# Reading an antibody interface with Tdi1

The target is the T6SS immunity protein Tdi1 C-terminal domain-containing protein: MDIIKELNESWGWAGLQALEVVGENDFGNLIIKDVQGRYWRLMPEECSCAVVASDRQALDVLSADQDFLQDWHMAGLTKIAREHCGPLTEGRKYCLKIPGVLGGEYKAENLASAPLHELIRLSGDVARQMQDLPDGAQVKLNVVD

The starting antibody Fv, numbered sequentially along each chain: VH: QVQLQESGPGLVKPSETLSLTCTVSGFSGKFLVVHWVRQAPGKGLEWLGVIFNDIVLSYNTPFTSRLTISVDTSKNQFSLKLSSVTAADTAVYYCARFRSTAFDHWGQGTLVTVSS VL: EIVLTQSPDFQSVTPKEKVTITCRASQSIGRFLHWYQQKPDQSPKLLIKHRSELVSGIPSRFSGSGSGTDFTLTINSLEAEDAATYYCQQSFVGPLTFGQGTKLEIK

Every structure and outcome here is a computed prediction, with no experiment to confirm it.

## CDR-H1 and CDR-L3

Is the mutant with heavy G29R, heavy F31H, heavy S100G and light F92P predicted to strengthen or weaken binding?

Result: Predicted to weaken it greatly. In the starting design, our first baseline, heavy F31 rests against target V126, Q129 and M130, while light F92 pairs its backbone with target Y106. Histidine is more polar and proline lacks a backbone NH, so either could hurt, but the mutant has no reliable pose to inspect.

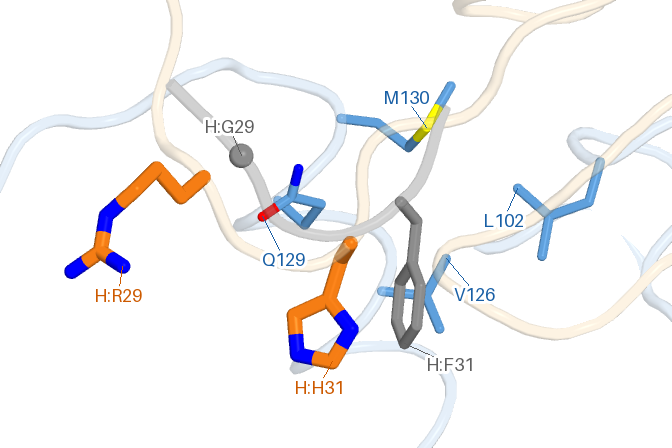
Heavy F31H and G29R near target L102, V126, Q129 and M130, with old side chains gray, new ones orange and target residues blue. Only one of the repeated predictions is pictured each time, with dashes for its possible hydrogen bonds; the text goes by what most predictions agree on, which may be fewer bonds.

Do heavy F31I, heavy V33F, light V93T and light L96R make a weaker or stronger partner?

Result: Much weaker, the prediction suggests. In the baseline, heavy V33 touches target L102 and light V93 touches target Y106. Phenylalanine might crowd target L102, but this mutant cannot be placed with confidence, and no single edit can be blamed.

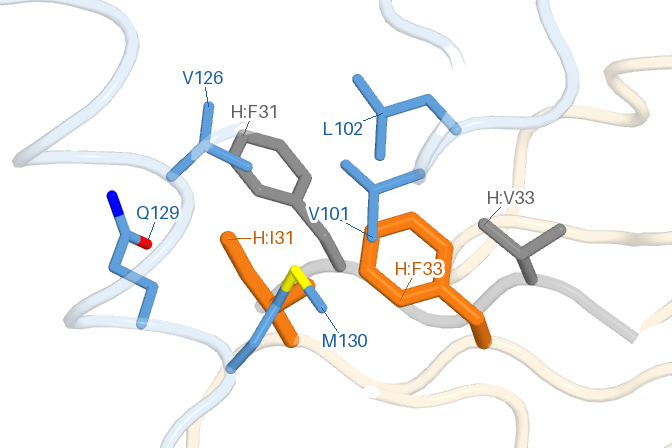
Heavy F31I and V33F beside target V101, L102, V126, Q129 and M130.

## The light chain at target E105 and Y106

What is the binding consequence of light F32Y with light V93P?

Result: Sharply reduced predicted binding. Both original residues lie against target Y106, and light F32 also meets target E46. The added hydroxyl may fit poorly, or proline may distort the loop; the new contacts are too uncertain to tell.

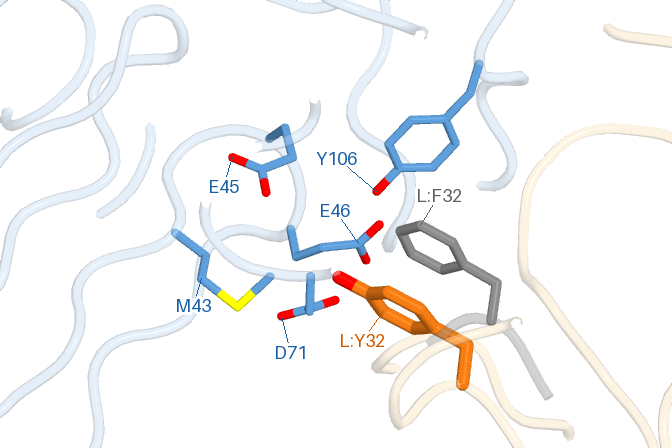
Light F32Y among target M43, E45, E46, D71 and Y106.

What do light F92M and light V93R do to the strength of the complex?

Result: They weaken the modelled complex severely, leaving no dependable pose. Both positions offer nonpolar surface to target Y106 in the baseline. Trading a ring and a compact branch for flexible chains, one of them charged, plausibly loosens that fit.

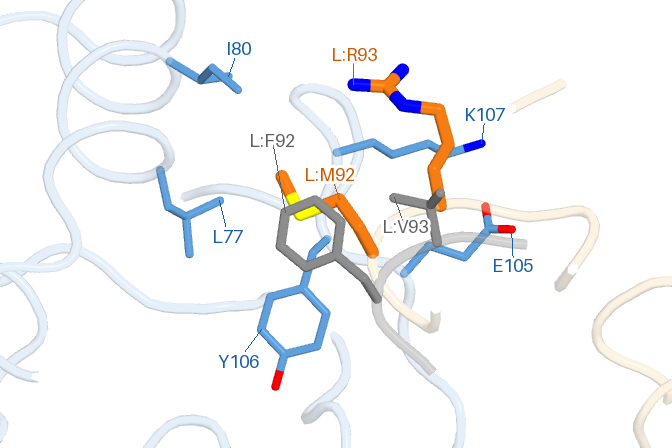
Light F92M and V93R near target L77, I80, E105, Y106 and K107.

Can heavy I55G with light G94S be regarded as beneficial for engaging the target?

Result: No, the pair is predicted to be highly detrimental. The backbone of light G94 hydrogen-bonds to target E105, while heavy I55 has no consistent contact. Adding or removing glycine can change a loop's shape, but without a trustworthy pose the cause stays open.

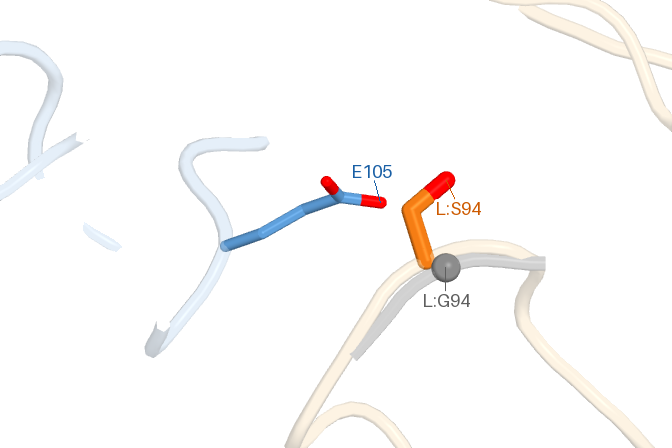
Light G94S beside target E105, with the mutant laid onto the baseline's pose.

## The heavy-chain loops

What would you expect heavy F98Q to do to binding, if anything?

Result: Strengthen it greatly, by prediction, so this mutant becomes the baseline. The phenylalanine leans on target V101 and G103, whereas glutamine hydrogen-bonds to the backbone of target G100 and V101. This glycine-rich target loop leaves its backbone accessible, which probably suits an amide better than a ring. As a lone edit, it earns the credit.

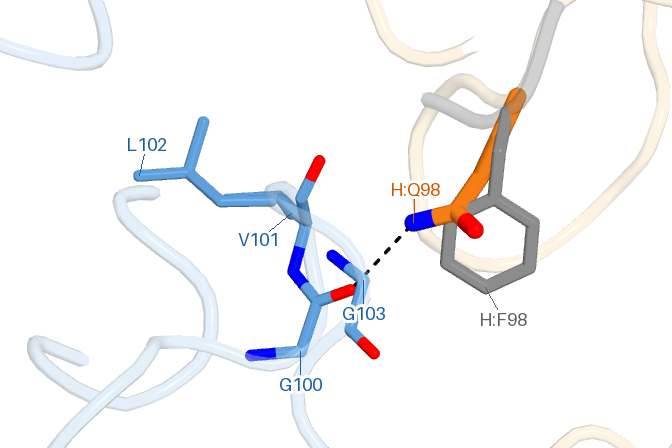
Heavy F98Q against target G100, V101, L102 and G103.

Is heavy S28I predicted to strengthen or weaken binding?

Result: Neither; predicted binding stays about the same, and the edit is not kept. Serine only grazes target L133, while isoleucine settles against target L133 and P134. Elsewhere, light R31 gains a salt bridge to target E45. Extra contacts need not make a better design.

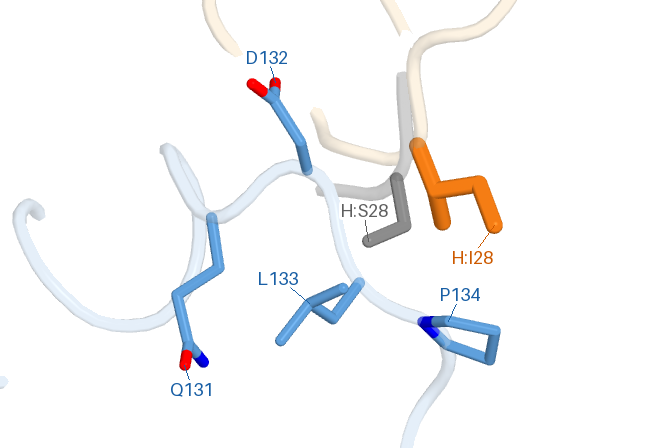
Heavy S28I near target Q131, D132, L133 and P134.

Is the mutant with heavy G29S and heavy L57F a weaker or stronger partner?

Result: Far weaker, as computed, with no credible placement on the target. In the baseline, heavy G29 brushes target Q129 and Q131, and heavy L57 sits against target G103. Both edits add bulk, possibly where there is little room.

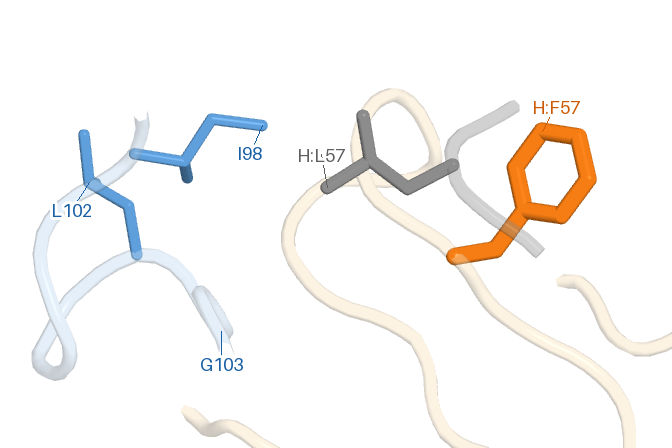
Heavy L57F beside target I98, L102 and G103.

How would you sum up the effect of heavy G29L with heavy Q98E?

Result: Greatly reduced predicted binding, and the new contacts cannot be trusted. Heavy Q98 can donate hydrogen bonds to backbone carbonyls at target G100 and V101, which charged glutamate cannot. That explanation is tempting, but every mutant replacing heavy G29 has also fared badly.

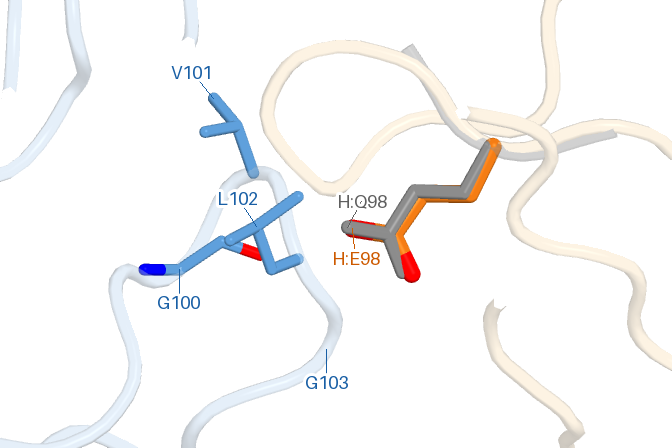
Heavy Q98E near target G100 to G103, with the mutant laid onto the baseline's pose.

## The heavy and light flanks

What do heavy S28T, heavy F52L, light F32L and light G94S do to the strength of the complex?

Result: They strengthen it in the prediction, and all join the baseline. Heavy T28 hydrogen-bonds to the backbone of target Q131 and L133. Isoleucine has no hydroxyl for this, and threonine's branch may orient one better than serine does. Heavy L52 keeps the contact with target L102 and adds V144, while light L32 holds target Y106 but gives up E46.

Light S94 adds a side-chain hydrogen bond to target E105, so an edit from an earlier losing pair is tolerated here. Elsewhere, heavy D54 reaches target V143 and light S67 bonds to target Q70. The gain belongs to the whole set.

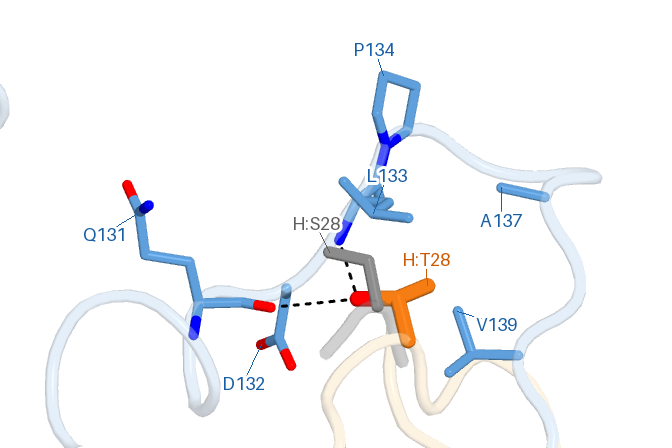
Heavy S28T among target Q131, D132, L133, P134, A137 and V139.

Can light R51F with light V93W be considered beneficial?

Result: No, it is computed to be very detrimental. Light R51 hydrogen-bonds to the backbone of target D67 and lies against target D67 and D71; phenylalanine scarcely reaches this acidic patch and probably suits it poorly. Light W93 meets target I80 and K107 instead of Y106. Light F92 gains target L77, but heavy K30 and R99 lose their packing with target N142 and M130, respectively.

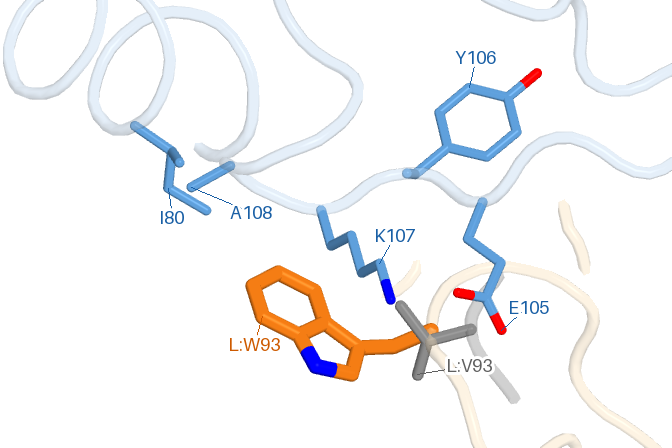
Light V93W near target I80, E105, Y106, K107 and A108.

What would you expect from heavy T28M with heavy R99V?

Result: Probably weaker binding, going by the prediction. Heavy R99 forms a salt bridge with target D132 and hydrogen-bonds to the backbone of target M130, whereas valine keeps no lasting contact. Heavy M28 still touches target L133 but lacks threonine's hydrogen bonds. Either loss of polar contact could explain the drop.

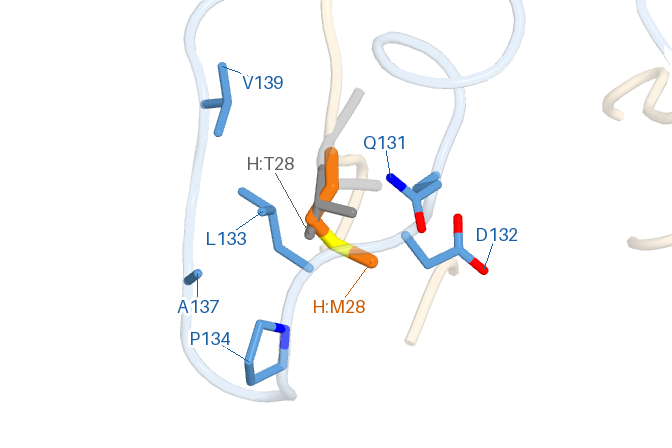
Heavy T28M among target Q131, D132, L133, P134, A137 and V139.

Are light G30M and light L96R predicted to strengthen or weaken binding?

Result: Predicted to strengthen it, and both enter the baseline. Neither original residue engages the target consistently. Now light M30 covers the hydrophobic patch of target M74, L77 and Y106, and light R96 hydrogen-bonds to the backbone of target G103. These gains seem to outweigh losing the contact of heavy D54 with target V143 and the side-chain bond of light S94 to target E105. Light L96R also belongs to an earlier losing mutant, so it guarantees nothing by itself.

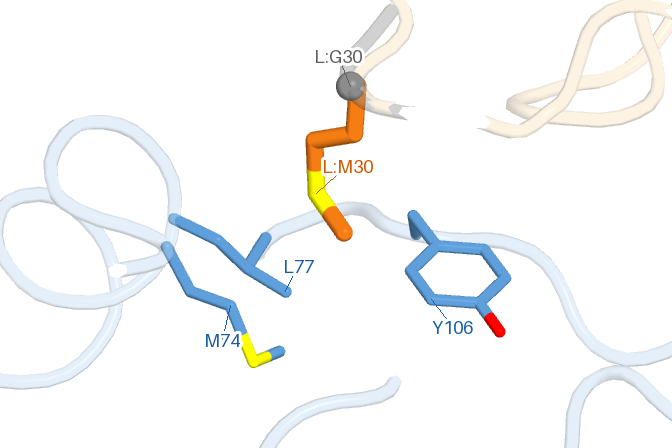
Light G30M beside target M74, L77 and Y106.

Do heavy F31V and heavy L57T make a weaker or stronger partner?

Result: Weaker, it appears from the prediction. Heavy F31 spans target L102, V126, Q129, M130 and N142. Valine retains only target Q129 and M130, though it adds a backbone hydrogen bond to the former, and heavy T57 hardly reaches target G103. Heavy T101 gains target V101, but heavy R99 loses its packing with target M130 and light S67 its bond to target Q70. The smaller side chains probably leave surface uncovered.

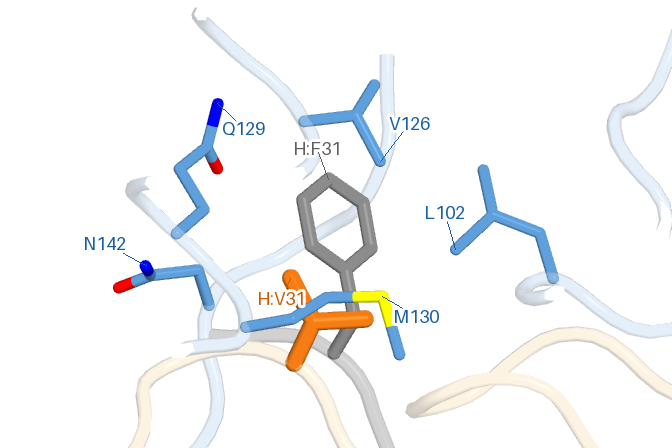
Heavy F31V among target L102, V126, Q129, M130 and N142.

## The whole interface

The best design carries heavy S28T, F52L and F98Q with light G30M, F32L, G94S and L96R. Its interface is confidently modelled, and it is predicted to bind far better than the start.

Its sequence: VH: QVQLQESGPGLVKPSETLSLTCTVSGFTGKFLVVHWVRQAPGKGLEWLGVILNDIVLSYNTPFTSRLTISVDTSKNQFSLKLSSVTAADTAVYYCARQRSTAFDHWGQGTLVTVSS VL: EIVLTQSPDFQSVTPKEKVTITCRASQSIMRLLHWYQQKPDQSPKLLIKHRSELVSGIPSRFSGSGSGTDFTLTINSLEAEDAATYYCQQSFVSPRTFGQGTKLEIK

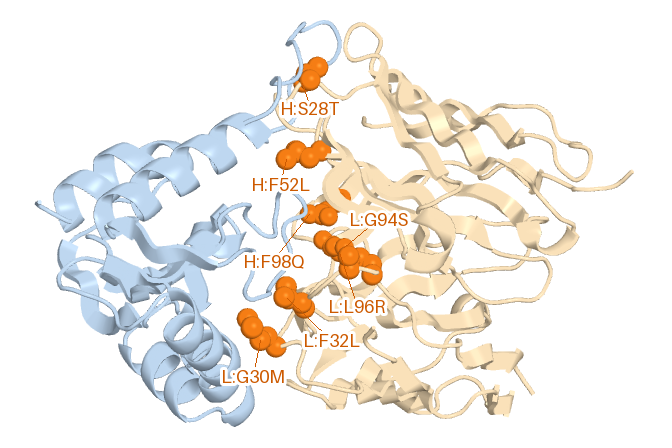
The whole final complex, with the target pale blue, the binder pale orange and side chains that differ from the start as orange spheres.

So what does this target want? Most clearly, the predictions favor a neutral amide at heavy 98, bonding to the backbone of target G100 and V101. The other preferences rest on grouped edits and are less certain.

On the heavy chain, they favor phenylalanine at 31 across target L102, V126 and M130, arginine at 99 facing target D132, and leucines at 52 and 57 against target L102 and G103. Threonine at heavy 28 accompanies a gain, although its bonds are not among the final design's main contacts.

On the light chain, they favor nonpolar side chains at 30, 32 and 92 around target Y106, arginines at 31 and 51 beside the acidic patch of target D67 and D71, and a long hydrogen-bond donor at 96 reaching target G103.

The predictions argue against an acid or a phenyl ring at heavy 98, smaller residues at heavy 31, nonpolar replacements for heavy R99 or light R51, and proline at light 92 or 93. They also favor keeping heavy G29 and light V93, since every mutant that changes either fares far worse, though always alongside other edits.